# Designing a minibinder against UPF0201 protein CW703_04115

A histidine, the only one at the site, sits in a loop of our target, UPF0201 protein CW703_04115 from Candidatus Bathyarchaeota. The binder is an 80-residue helical minibinder. All structures and binding outcomes here are computed, not measured.

Target sequence (possibly a single domain): MKFHLKGQVKIYPTEDLEKVKTAVENIFSSINFRLEDAGDFQVLFFESETMDSLQKMKNILRQDQIRDAVRRFLNERIEENKIRFWLNKQVAFVGHVSVCEIPTESSLGPIEVEIECEDPKKLVDWLSPSSIQ

Starting binder: HSRRHRKGEYASAEDEREGKELIMEVVRMLNIIRHSPARAALFAIFDALVDKDLDEGERLKELFIRKFPKHYEEYKRAMQ

Computed backbone of the complex, before any changes:
């Protein structure tokens, strides 16, 4: 299945790049980073072409028992062949997942994620399977 | 991961376990509760817990339950 994950997160001057990078690495694996200076803040970009990048997130959703809730969030954010969602980076830093209701929910900005794939609904089903049983 | 605090310490191993469990509970609530004012209160609890201030985290949770009882019950039903 064709798969491309890309994301970005702003890093303000009062923040620590290594902590923000850790927040991303707590949730995603097998990713490549690129840093850009935007003047008032830096932007940390990340990307991957393999579904292995989502394995940590899949495990966290199961362990924290939030698969049903996150599944609902993600299904609402499918457009064509893309899923676009936002994670709270402070929550990510402590190794958990909180999908933002809106992108501006946190004053320091979210981890922005866009996944492009052939079948987004099947991807969401794999990532956050129903826990009804 | 607050700009204001770079470190904190739990008073005991028991407080550390309680703090981590409470963080997980708040994260679960954040994923279930969609109401913006309730979510703002949950972030205040989360911030206290990241600073390892368990007493403040517990106090803010008690306040949250009192201010948003319907949303707390929504969370509890979802976790059944």
């Amino acid at each position: 299945m064709k798969f491309h994950l890309k994301g970005q997160v702003k890093i303000y001057p009062t923040e620590d790049l290594e902590k923000v990078k850790t927040a991303v690495e707590n949730i995603f694996s097998s990713i490549n980073f690129r840093l850009e200076d935007a003047g008032d803040f830096q932007v940390l970009f990340f990307e991957s072409e393999t579904m292995d990048s989502l394995q940590k997130m899949k495990n966290i959703l199961r362990q924290d028992q939030i698969r049903d809730a996150v599944r609902r969030f993600l299904n609402e954010r499918i457009e064509e062949n893309k899923i676009r969602f936002w994670l709270n980076k402070q929550v990510a830093f402590v190794g958990h997942v909180s999908v933002c209701e809106i992108p501006t929910e946190s004053s320091l900005g979210p981890i922005e994620v866009e996944i492009e794939c052939e079948d987004p609904k099947k991807l969401v089903d794999w990532l956050s399977p129903s826990s009804i049983q | 991961h607050s700009r204001r605090h770079r470190k904190g310490e739990y008073a005991s191993a028991e407080d550390e376990r309680e703090g981590k469990e409470l963080i997980m509970e708040v994260v679960r609530m954040l994923n279930i509760i969609r109401h913006s004012p309730a979510r703002a209160a949950l972030f205040a609890i989360f911030d206290a817990l990241v600073d390892k201030d368990l007493d403040e985290g517990e106090r803010l949770k008690e306040l949250f339950i009192r201010k948003f009882p319907k949303h707390y019950e929504e969370y509890k039903r979802a976790m059944q």

Each trial makes substitutions in the parent, the best design so far, and is compared with it. Residues belong to the binder unless assigned to the target.

## Trial 1

Problem: Do R39L and D47F strengthen or weaken the complex?

Solution: They are predicted to weaken it. In helix 2, Leu39 gives up arginine's salt bridge to target Glu105 and its packing against target Glu101. Phe47 gains contact with target Gln90, apparently too little to compensate.

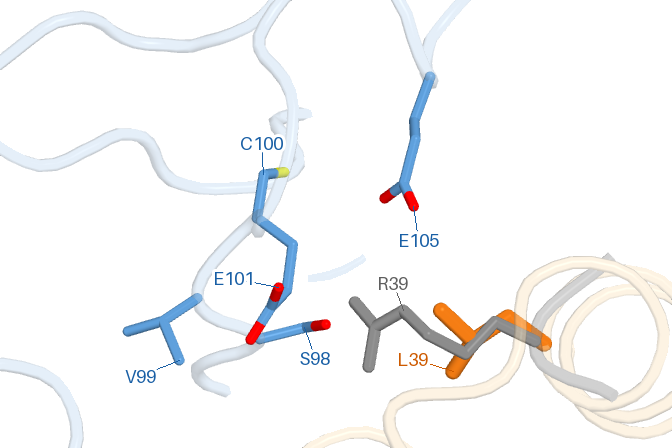
R39L near target Glu101 and Glu105, with the old side chain gray, the new one orange and target residues blue. In every panel, a dashed line is a polar contact in that particular model; a bond that most other predictions lack is treated as absent in the text.

## Trial 2

Problem: May we ask whether R28L is bad news for binding?

Solution: Yes, very bad, by prediction. Arg28, in helix 1, hydrogen-bonds to the backbone of target Asp64 and rests against target Ile66. Leucine, shorter and without a side-chain donor, keeps neither interaction, which probably explains the loss.

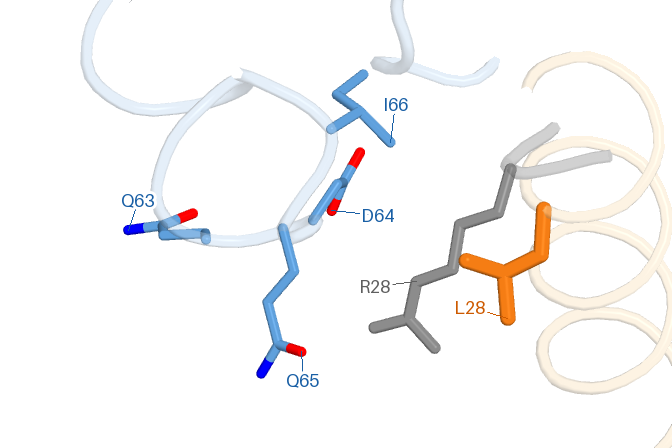
R28L near target Asp64 and Ile66.

## Trial 3

Problem: Frankly, do F46H and D47S hurt binding?

Solution: Yes, predicted binding suffers badly. Phe46, in helix 2, covers target Gln90, Val91 and Val94, but the smaller, more polar histidine misses Val94. Ser47 also loses a faint contact with target Gln90, so the blame may be shared.

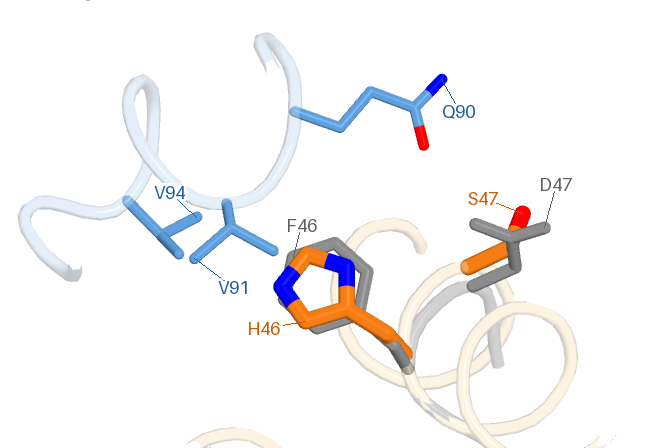
F46H and D47S near target Gln90, Val91 and Val94.

## Trial 4

Problem: Do R3Y and R34I tighten or loosen the complex?

Solution: They loosen it in the model. Loop residue Arg34 lies near the like charges of target Arg72 and Arg77, but forms salt bridges with target Glu76 and Glu101 and leans on target Phe73. Isoleucine keeps only packing against Glu101. Position 3 makes no lasting contact either way, making R34I the likelier cause.

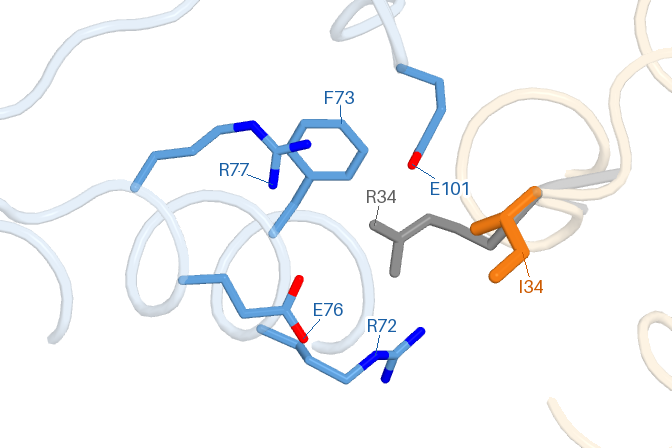
R34I near target Phe73, Glu76 and Glu101.

## Trial 5

Problem: Might R3Q and R28N be bad news for binding?

Solution: Yes, the prediction is far worse. The binder cannot be placed reliably, so its new contacts are unknown. Asparagine may be too short to reach the target's Asp64 backbone as Arg28 does.

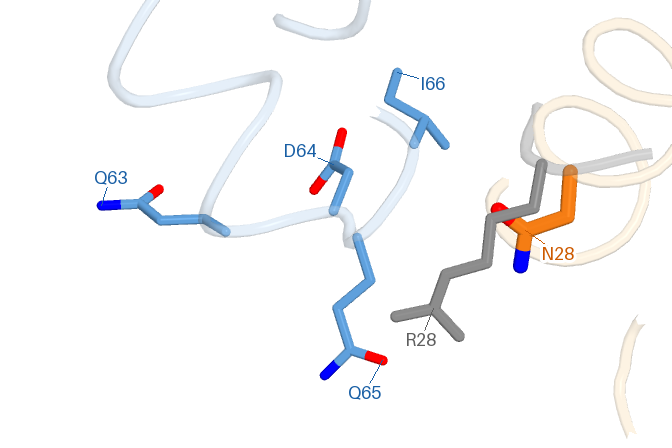
R28N near target Asp64 and Ile66.

## Trial 6

Problem: Plainly put, do R39L and F46Y harm binding?

Solution: Yes, severely in the prediction, with no trustworthy binding arrangement. Leucine cannot form the salt bridge to target Glu105, and tyrosine's hydroxyl may suit the target's Val91 and Val94 poorly. We cannot separate the two effects.

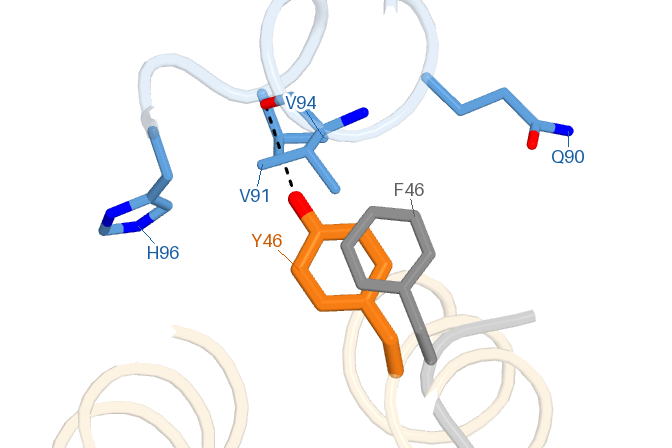
F46Y near target Gln90, Val91 and Val94.

## Trial 7

Problem: Does M24R strengthen or weaken the complex?

Solution: It is predicted to strengthen it, and this design becomes the parent. Met24, in helix 1, lies against target Asp64 and His96. Arginine's long chain preserves that packing while its positive tip adds a salt bridge to Asp64, the likely source of the gain.

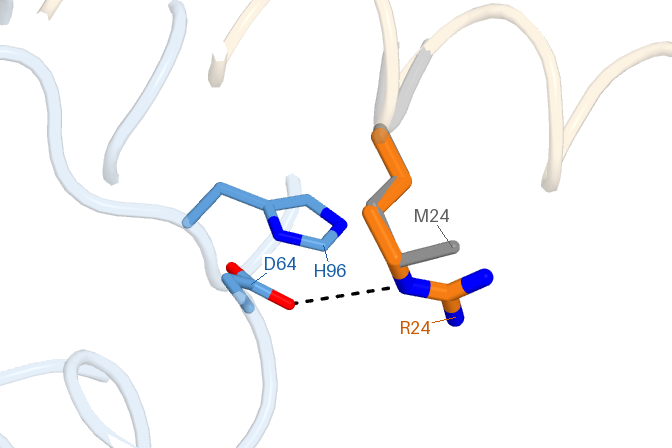
M24R near target Asp64 and His96.

## Trial 8

Problem: Would I23V and R28Y be unwelcome news for binding?

Solution: Yes, computed binding falls sharply. Tyr28 lies against target Gln65 and Ile66 but lacks the hydrogen bonds that the parent's Arg28 makes to target Gln65 and the Asp64 backbone. Position 23 only grazes target His96 before and after, so suspicion falls on R28Y.

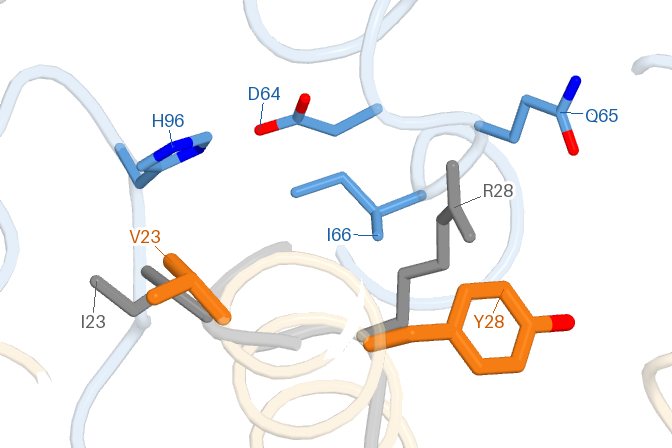
R28Y and I23V near target Asp64, Gln65, Ile66 and His96.

## Trial 9

Problem: Honestly, is F46L bad for binding?

Solution: Yes, predicted binding drops steeply. Leucine is hydrophobic too, yet it merely brushes target Val91 and leaves target Gln90 and Val94. Asn31 also loses its hydrogen bond to the target's Val99 backbone. The broad ring seems to help seat the binder.

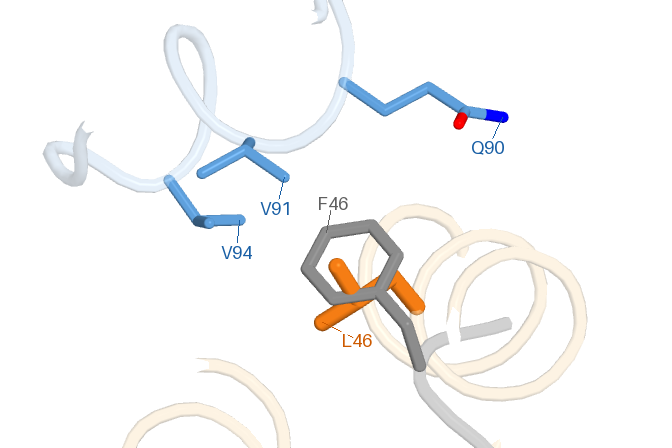
F46L near target Gln90, Val91 and Val94.

## Trial 10

Problem: Do N31Q and R34K reinforce or undermine the complex?

Solution: They greatly undermine it in the model. Asn31, in helix 1, hydrogen-bonds to the backbone of target Val97 and Val99. The longer glutamine touches more of the target but bonds to its Ser98 instead. Lys34 keeps the salt bridge to target Glu101 while losing target Glu76 and Phe73. Either change could be responsible.

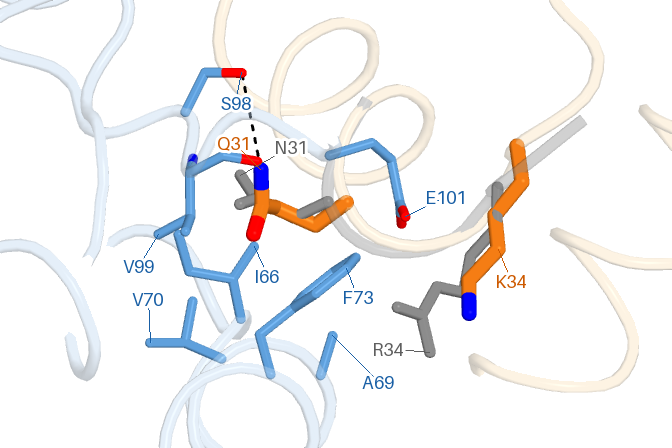
N31Q and R34K near target Phe73, Ser98, Val99 and Glu101.

## Trial 11

Problem: May we ask whether R28K and L30I set binding back?

Solution: Yes, a long way, by prediction. Lys28 retains contact with target Gln65 and Ile66 but misses the target's Asp64 backbone. Position 30 still just skims target Ser98. Positive charge alone seems a poor replacement for arginine's reach and branched tip.

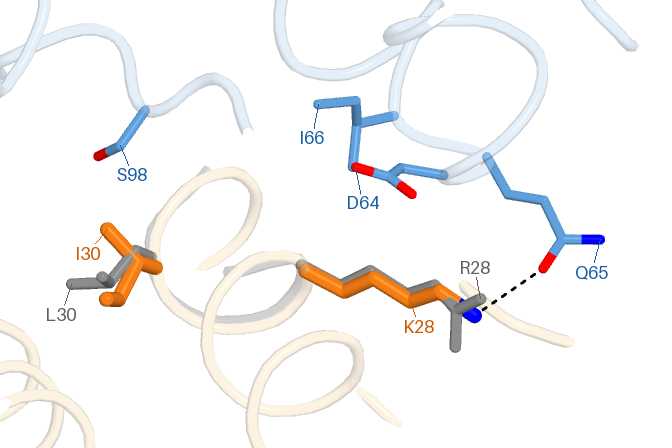
R28K and L30I near target Asp64, Gln65, Ile66 and Ser98.

## Trial 12

Problem: Frankly, is R28W bad news?

Solution: Yes, predicted binding is far poorer, and the binder's placement is uncertain. A bulky, rigid ring probably cannot reproduce arginine's hydrogen bonds to target Asp64 and Gln65.

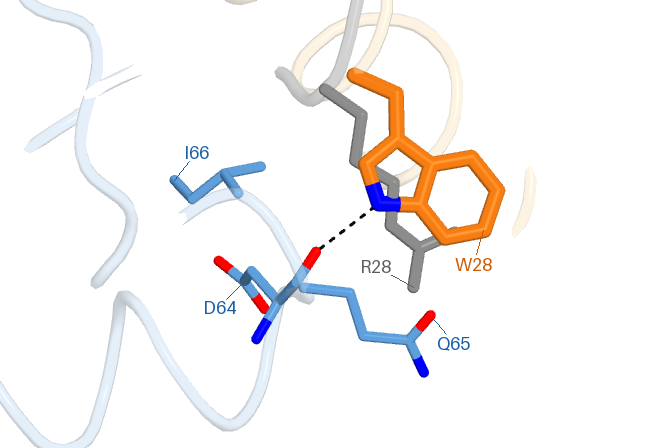
R28W near target Asp64, Gln65 and Ile66.

## Trial 13

Problem: Do F43G and F46S strengthen or weaken the complex?

Solution: They are predicted to weaken it. Gly43 loses phenylalanine's contact with target Glu105, and Ser46 hardly reaches target Val91. Arg39 and Val50 pick up new contacts, but these do not clearly explain why removing both rings costs less than F46L alone.

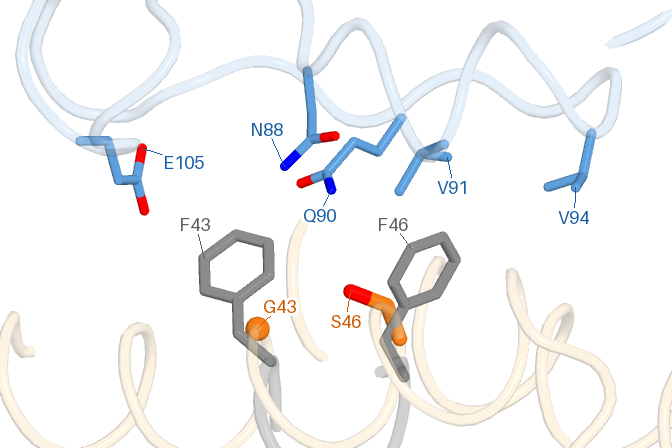
F46S and F43G near target Gln90, Val91, Val94 and Glu105.

## Trial 14

Problem: Might I23T and R24K be bad news for binding?

Solution: Yes, modelled binding declines. Lys24 stays against target His96 but loses both packing and the salt bridge with target Asp64. Thr23, like isoleucine, only grazes that histidine, so the lost bridge is the likelier explanation.

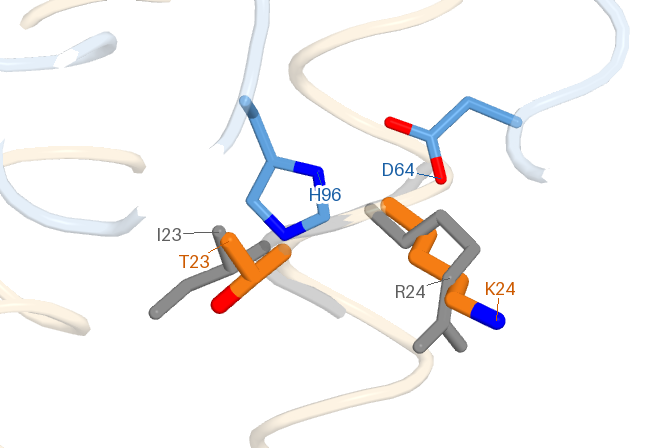
R24K and I23T near target Asp64 and His96.

## Trial 15

Problem: Plainly put, does V27N hurt binding?

Solution: Yes, predicted binding suffers greatly. Val27, in helix 1, nestles against target Val91 and His96. Asparagine trades this for a hydrogen bond to the target's Val97 backbone, while Arg28 loses its bond to target Asp64. This spot appears to need nonpolar packing.

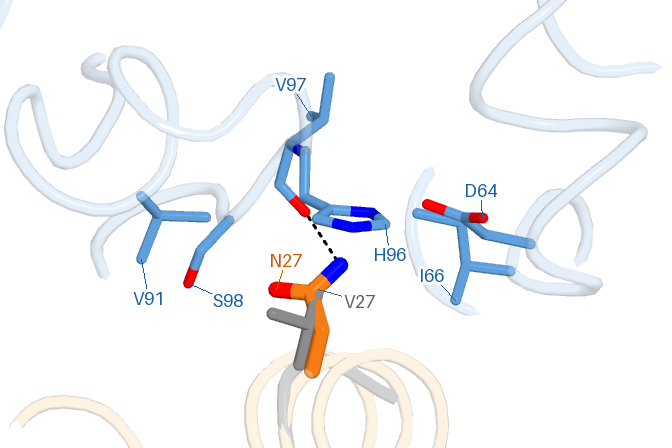
V27N near target Val91, His96 and Val97.

## Trial 16

Problem: Do L30V and R34E tighten or loosen the complex?

Solution: They loosen it markedly in the model. Glu34 gains a salt bridge to target Arg72, but loses those to target Glu76 and Glu101 and now faces Glu101 with like charge. Val30 still skims target Ser98, so the charge reversal probably dominates.

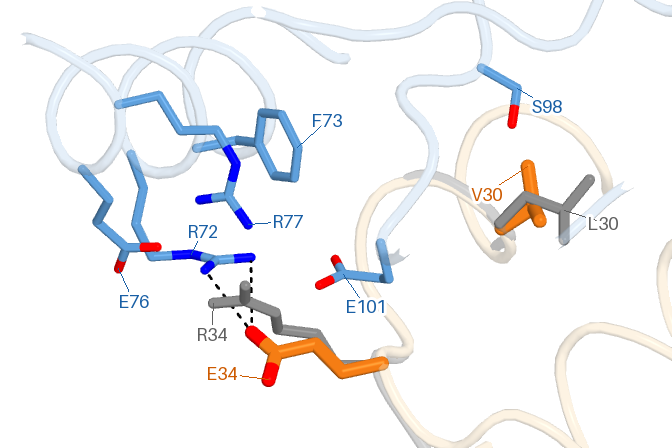
R34E and L30V near target Arg72, Glu76, Ser98 and Glu101.

## Trial 17

Problem: Would A40K and I45V be unwelcome news for binding?

Solution: No, the prediction improves, and both join the parent. Neither helix 2 position contacts the target steadily, before or after. Val50 now meets target Val94, perhaps through a shift of the helix, but the contacts leave the gain largely unexplained.

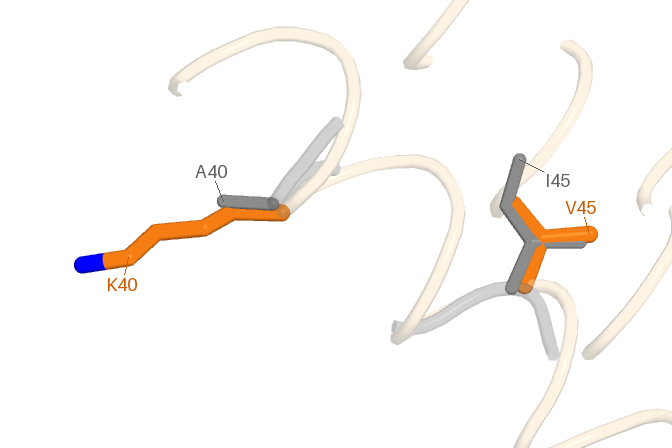
A40K and I45V, with no target residue close enough to draw.

## Trial 18

Problem: Honestly, are L30H and F43L bad for binding?

Solution: No, predicted binding rises, and both are kept. His30, in helix 1, turns leucine's glancing contact with target Ser98 into a hydrogen bond, and Asn31 now rests against that serine too. Leu43 largely gives up phenylalanine's contacts with target Asn88 and Glu105. The new bond plausibly drives the gain, though neither substitution is tested alone.

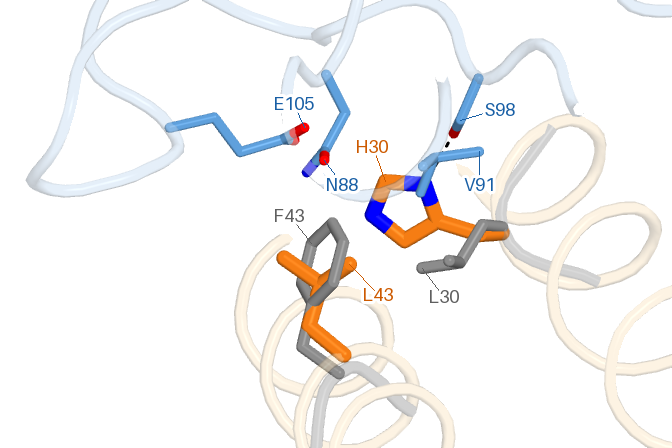
F43L and L30H near target Asn88, Ser98 and Glu105.

## The resulting design

The best design carries M24R, L30H, A40K, F43L and I45V. Its predicted binding is far better than the starting binder's, and its interface is modelled with confidence.

Final sequence: HSRRHRKGEYASAEDEREGKELIREVVRMHNIIRHSPARKALLAVFDALVDKDLDEGERLKELFIRKFPKHYEEYKRAMQ

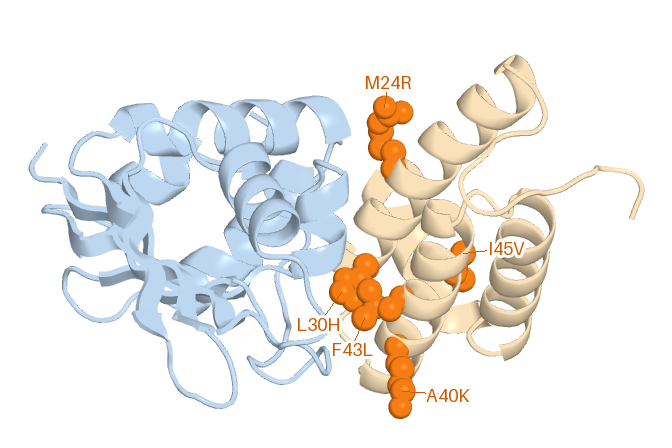
The final complex, with the target pale blue, the binder pale orange and the substituted side chains as orange spheres.

## What this target wants

Single substitutions give the firmest evidence. The predictions favor Arg24 to pair with target Asp64, and Arg28 to reach that residue's backbone. They also favor nonpolar Val27 against target Val91 and His96, and Phe46 across target Gln90, Val91 and Val94.

Paired substitutions suggest, less firmly, His30 to bond with target Ser98 and short, polar Asn31 for the backbone of target Val97 and Val99. They also point to Arg34 and Arg39 for the acidic patch of target Glu76, Glu101 and Glu105.

The predictions argue against replacing Arg24, Arg28 or Arg34, even with lysine. They also disfavor a polar side chain at position 27, a negative charge at 34, and exchanging Phe46 for a smaller or more polar residue.